# Shaping a minibinder against TFIIB

The target is the transcription factor TFIIB from Cannabaceae.

Target sequence: MNNRAVKAAQEAFWNAKMLHIGTESYMAAIIYIITQLSDDKKPLKDISVATGVAEETIIDSYRRLYPFVSRIIPKWYSKEEDLKNLRCPRSRAKTEAGIYRSF

Starting binder: MIRYVLRLLRRLEKFSESQREIVFAIAAAVILLNYPDDPEVRRAFEEQEAEFERGNHEEALRNVEKLIEKLAEEEQ

Every structure and change in binding described here is a computational prediction, not an experimental observation.

## Around target Phe13 and Glu24

Q: Binder Met1 rests against target Met27, Ala29 against target Gln10 and Phe13, and Glu49 forms a salt bridge with target Lys7. What do M1F, A29Y and E49Q do together?

A: Predicted binding is sharply reduced, so the starting design remains the incumbent, the best so far. Phe1 shifts to target Gly22, Thr23 and Glu24. Tyr29 meets target Phe13, Met27 and the Gly22 backbone, while Gln49 trades the salt bridge for a hydrogen bond to target Gln10. Tyrosine may be too bulky here, though its effect is not isolated.

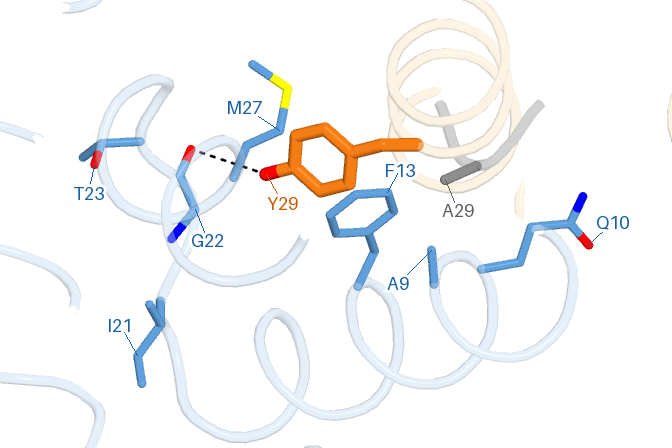
A29Y near target Gln10, Phe13, Gly22 and Met27, with the old side chain gray, the new one orange and target residues blue. Only one of the repeated predictions is pictured each time, with dashes for its possible hydrogen bonds; only those that persist from model to model count as bonds in the text.

Q: Binder Arg7 grazes target Glu24, Phe15 covers target Val49 and Ala50, and Glu21 bonds to target Lys42 and the Met1 backbone. How do R7Y, F15H and E21F fare?

A: The variant scores below the incumbent. Tyr7 finds no lasting partner, His15 only brushes its patch, and Phe21 lies against target Met1, Asn2, Ala5 and Val6. Thinner hydrophobic cover at position 15 is one plausible cause.

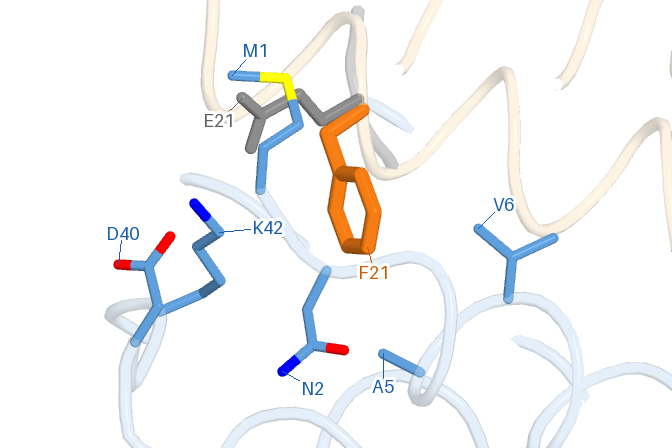
E21F among target Met1, Asn2, Ala5, Val6 and Lys42.

Q: What about R7K alone, given binder Arg7's glancing contact with target Glu24?

A: Predicted binding is essentially unchanged, and the incumbent stays. Lys7 keeps the positive charge but makes no stable contact, suggesting there is little to lose here.

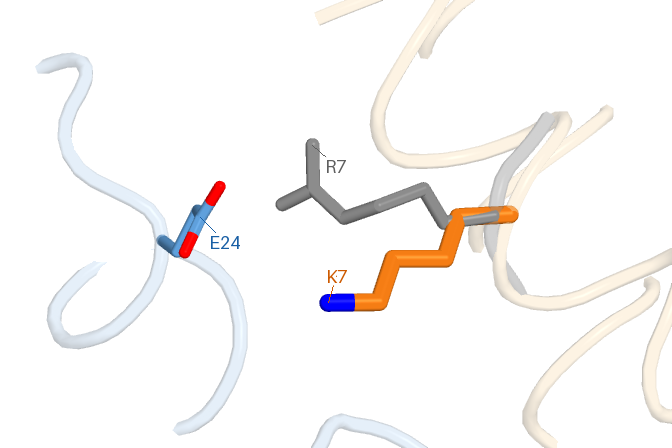
R7K beside target Glu24.

Q: Binder Ile26 touches target Ile31, Leu32 touches target Gln10, and Glu53 hydrogen-bonds to target Asn3. What follows from I26L, L32G and E53Q?

A: Predicted affinity rises, and this design becomes the incumbent. Leu26 reaches target Phe13 as well as Ile31, Gly32 leaves the interface, and Gln53 stays against target Asn3. The binder's Ala28 backbone gains a hydrogen bond to target Gln10. Helix 2 may sit more snugly, but no single substitution can take the credit.

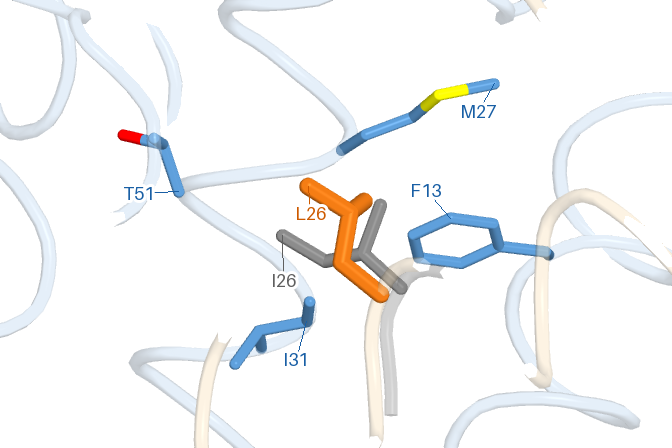
I26L with target Phe13, Met27, Ile31 and Thr51.

## Target Val49 to Thr51, and the Val6 surface

Q: Binder Arg11 skims target Val49, next to Phe15 on target Val49 and Ala50. What happens with R11F and F15E?

A: The calculation strongly disfavors the pair. Neither new side chain holds a contact, and binder Tyr4 loses its packing against target Thr51. A charged glutamate probably suits this nonpolar patch poorly.

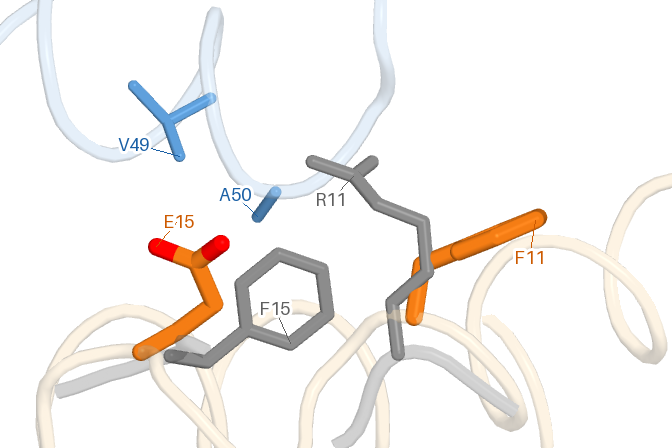
F15E and R11F near target Val49 and Ala50.

Q: In the incumbent, binder Phe24 leans on target Val6. How does F24H compare?

A: It is a poorer predicted binder. His24 makes no persistent contact, so the smaller, more polar ring appears to give up useful hydrophobic packing.

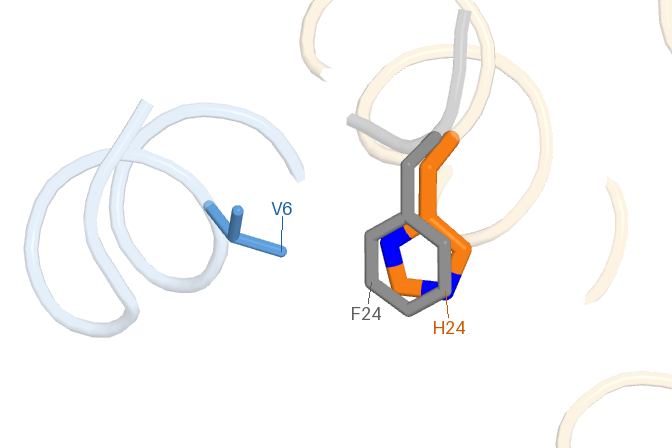
F24H beside target Val6.

Q: Binder Tyr4 touches target Glu24 and Thr51 and hydrogen-bonds to the latter's backbone. Binder Leu8 also touches that threonine. Where do Y4V and L8W lead?

A: Predicted affinity falls steeply. Val4 contacts target Glu24 and Met27, while Trp8 takes over the backbone bond and adds another to target Glu24. Farther away, binder Ala28 loses target Gln10. The large indole may gain local contacts at the expense of helix 2's fit.

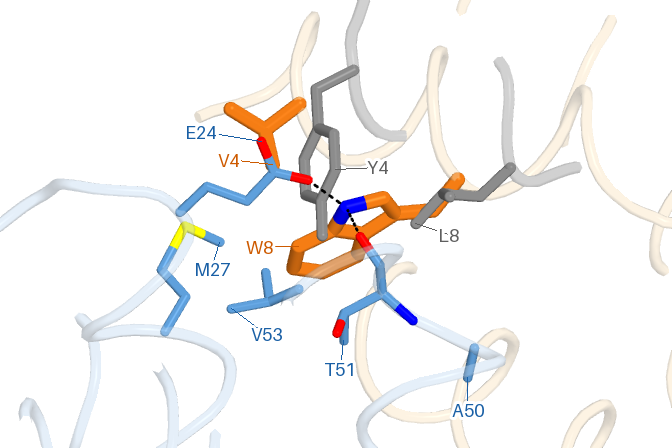
L8W and Y4V with target Glu24, Met27 and Thr51.

Q: Binder Ala28 lies against target Gln10 and bonds to it through the backbone, while Gln53 touches target Asn3. What do A28E and Q53E bring?

A: This round scores far below the incumbent. Glu28 contacts target Val6 in place of Gln10, and Glu53 disengages. A long, charged side chain at position 28 may prevent close approach, although Q53E could share the blame.

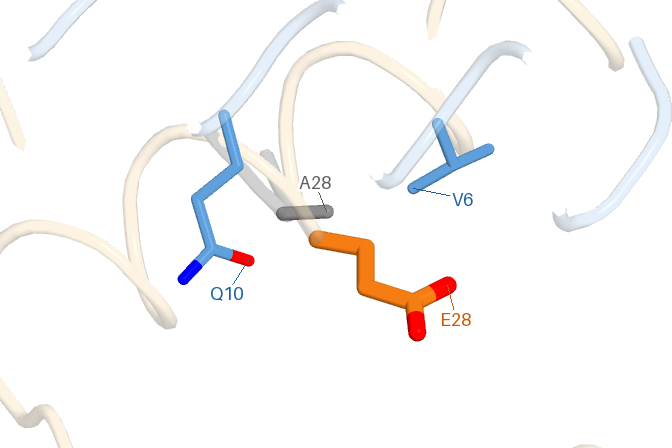
A28E with target Val6 and Gln10.

## The pocket beside target Lys42 and Asp46

Q: Binder Ser18 hydrogen-bonds to target Lys42 and Asp46, Ile22 nestles among those residues and target Ile47 and Ala50, and Tyr4 holds target Glu24 and Thr51. What comes of Y4M, S18V and I22L?

A: Predicted binding is greatly reduced. The binder cannot be placed reliably, so no new contacts can explain the result. Removing the hydrogen-bonding hydroxyls of binder Tyr4 and Ser18 may contribute.

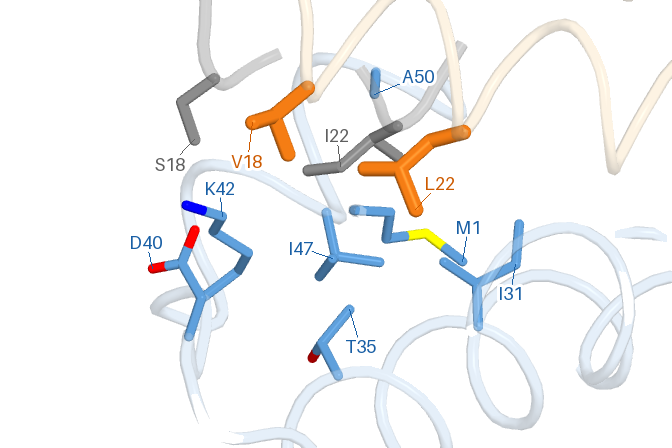
I22L and S18V with target Ile31, Lys42, Ile47 and Ala50.

Q: Binder Glu21 bonds to target Lys42 and the Met1 backbone, but also sits near the like charge of target Asp40. What does E21W do?

A: Predicted affinity stays about level, and the substitution is not kept. Trp21 hydrogen-bonds to target Asn2 and touches target Ala5, Thr35 and Lys42. New packing and relief from repulsion may offset the lost salt bridge.

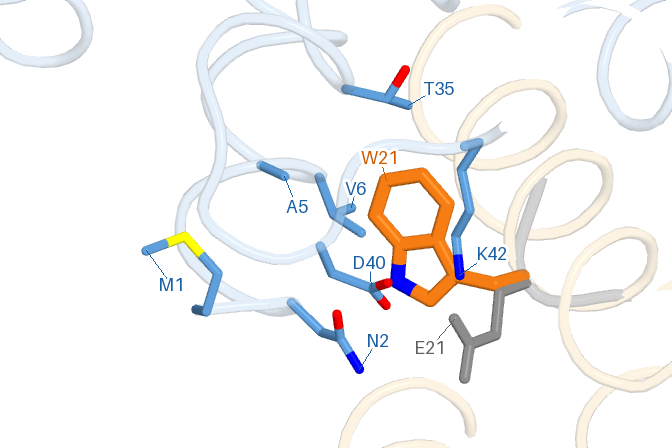
E21W among target Asn2, Ala5, Thr35, Asp40 and Lys42.

Q: Binder Ile22 occupies the pocket formed by target Lys42, Asp46, Ile47 and Ala50. How does I22Y perform on its own?

A: It is a much poorer predicted binder. Tyr22 keeps those neighbors, adds target Met1 and Ile31, and hydrogen-bonds to target Asp46. However, binder Ser18 loses its bond to that aspartate, and binder Gln19 its packing against it. The ring seems to disrupt the pocket's rim, costing more than its extra contacts provide.

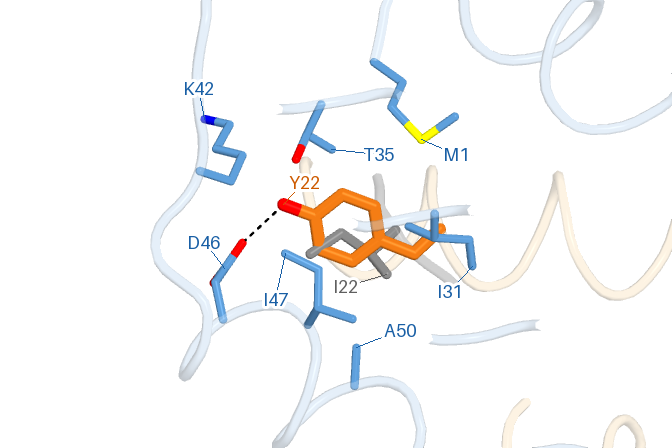
I22Y among target Ile31, Lys42, Asp46, Ile47 and Ala50.

## Along binder helix 2 and its flanks

Q: Binder Phe24 contacts target Val6, and Ala29 sits against target Ala9, Gln10 and Phe13. What is the effect of F24R and A29F?

A: Predicted binding is reduced. Arg24 hydrogen-bonds to target Asn3 and the Met1 backbone, and Phe29 reaches target Phe13 and Met27. Meanwhile, binder helix 1 loses contacts with target Glu24 and Thr51. Bulk at position 29 may displace that helix, and losing binder Phe24 may also matter.

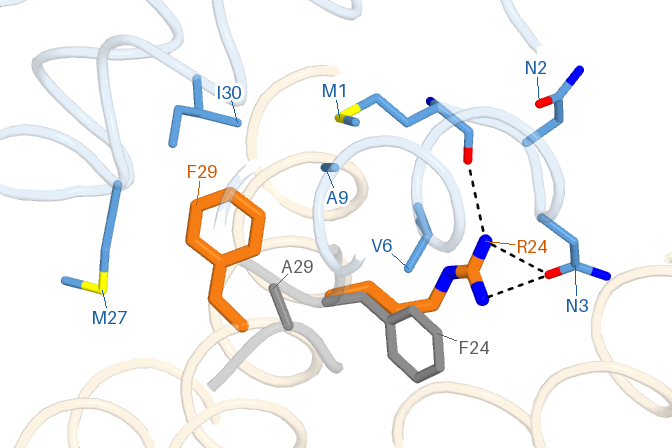
A29F and F24R near target Met1, Asn3, Val6, Ala9 and Met27.

Q: Binder Arg11 lightly touches target Val49, Glu21 pairs with target Lys42, and Ile22 fills the adjoining pocket. What about R11L, E21D and I22F?

A: The combination is heavily disfavored by the calculation, and its docking is too uncertain to read contacts from. By analogy with I22Y, the ring at position 22 is a suspect.

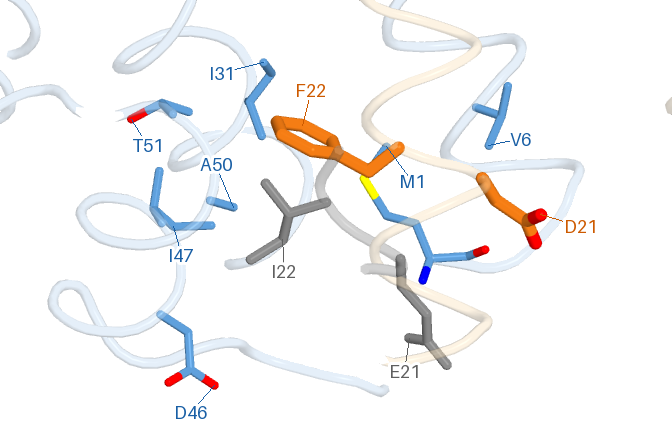
I22F and E21D with target Met1, Ile31, Asp46, Ile47 and Ala50.

Q: Binder Leu33 lies against target Trp14 and Lys17, while Glu49 forms its salt bridge with target Lys7. How do L33S and E49M fare?

A: Predicted binding is improved, and both substitutions join the incumbent. Ser33 touches target Phe13 and Trp14, while Met49, on helix 3, meets target Asn3 and Val6. The small serine may fit better beside the aromatic rings, and methionine may supply useful nonpolar contact. This round cannot separate the two effects.

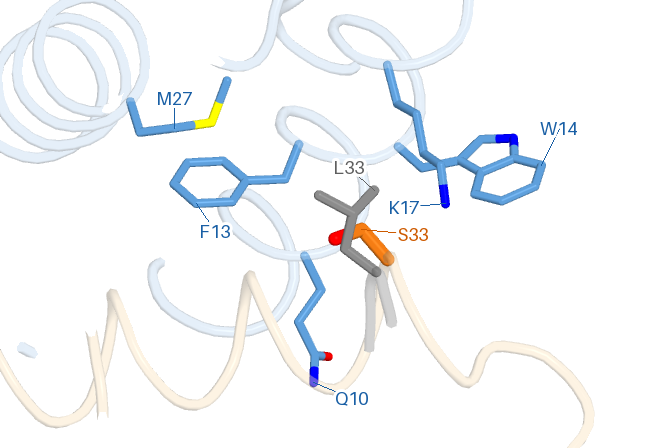
L33S near target Phe13, Trp14 and Lys17.

Q: In the loop before helix 2, binder Phe15 still covers target Val49 and Ala50. What does F15L do?

A: It scores about even with the incumbent, which keeps Phe15. Leu15 touches only target Val49. Set beside the histidine and glutamate rounds, this suggests that hydrophobic character matters more here than an aromatic ring.

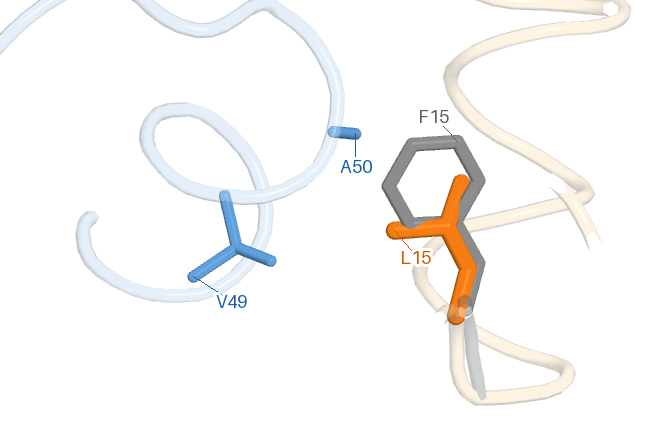
F15L beside target Val49 and Ala50.

Q: With binder Phe15 on that same patch, Ile22 in its pocket and Ala25 against target Met1, what follows from F15Y, I22F and A25S?

A: Predicted affinity falls sharply. Tyr15 and Ser25 hydrogen-bond to the backbones of target Val49 and Met1, respectively, and Phe22 spreads to target Met1, Ile31 and Thr35. Binder Ser18 and Gln19 lose their hydrogen bonds at the pocket's rim. The resemblance to I22Y points toward crowding at position 22, without proving it.

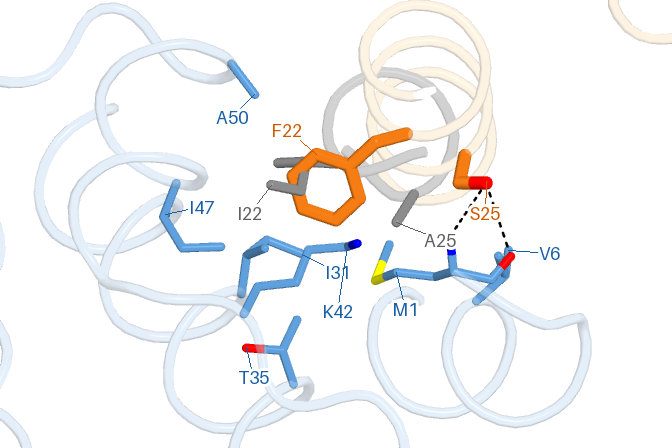
I22F and A25S among target Met1, Ile31, Thr35, Lys42 and Ile47.

Q: Binder Glu21 engages target Met1 and Lys42, Val23 touches target Ala50, and Ala29 meets target Ala9 and Phe13. Where do E21Y, V23I and A29T land?

A: They score far below the incumbent. Tyr21 touches only target Met1, Ile23 scarcely reaches target Ala50, and Thr29 keeps alanine's partners. Binder Leu26 loses target Phe13, and helix 1 again loses contacts with target Glu24 and Thr51. The combined bulk may shift how the binder sits.

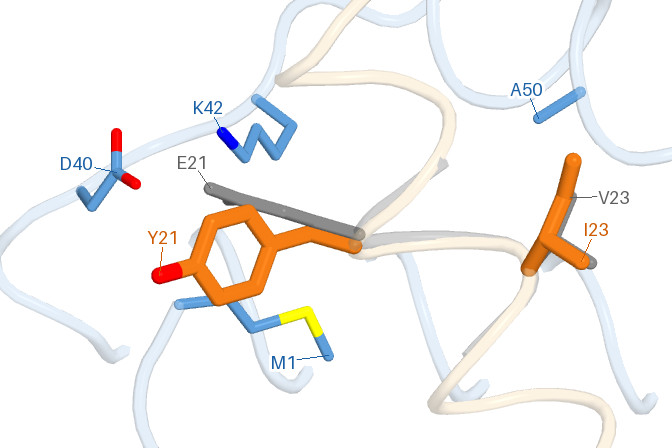
E21Y and V23I with target Met1, Asp40, Lys42 and Ala50.

Q: Binder Ala28 still touches target Gln10 and hydrogen-bonds to it through the backbone. What happens with A28G?

A: The calculation favors it, making it the incumbent. Gly28 keeps the backbone bond, and binder Phe45 now reaches target Val6. Removing the methyl group probably permits a closer approach, consistent with the round containing the larger Glu28.

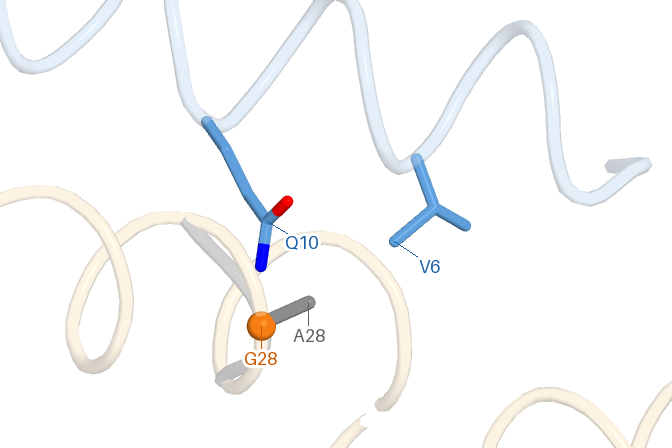
A28G with target Val6 and Gln10.

## The whole interface

The best design carries I26L, A28G, L32G, L33S, E49M and E53Q, and its predicted binding is greatly improved over the start, with a confidently modelled interface.

Final binder: MIRYVLRLLRRLEKFSESQREIVFALAGAVIGSNYPDDPEVRRAFEEQMAEFQRGNHEEALRNVEKLIEKLAEEEQ

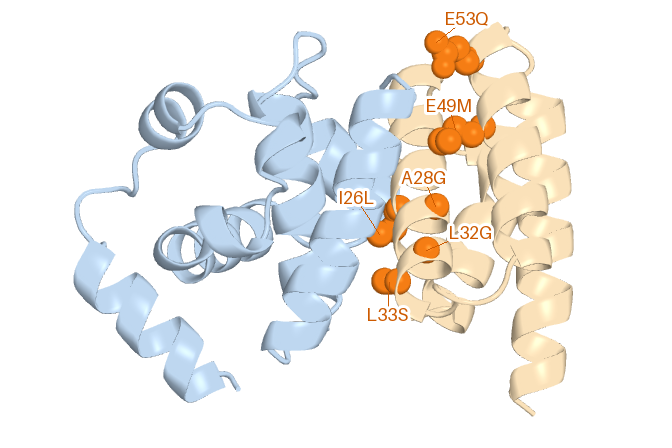
The final complex, with the target pale blue, the binder pale orange and side chains that differ from the start as orange spheres.

The predictions favor a binder whose helix 2 lies close against the target. Its anchor appears to be Ile22, with binder Ser18 and Gln19 hydrogen-bonding to target Asp46 at the pocket's rim. Farther along, they favor Leu26 against target Phe13 and small residues at binder positions 28, 29, 32 and 33, although only Gly28 shows its benefit in isolation.

On the flanks, the favored design keeps Tyr4 and Leu8 against target Thr51, a hydrophobic residue at position 15 over target Val49, and phenylalanine at position 24. Binder Met49 and Gln53 meet the surface around target Asn3. There is some latitude at binder position 7, which accepts lysine, and position 21, which accepts tryptophan.

The predictions argue against an aromatic ring at binder position 22 and polar replacements at 24. Less directly, they also argue against added bulk at 28 or 29 and polar residues at 15. Above all, they disfavor gaining new contacts at the cost of the existing hydrogen bonds to target Asp46 and Gln10.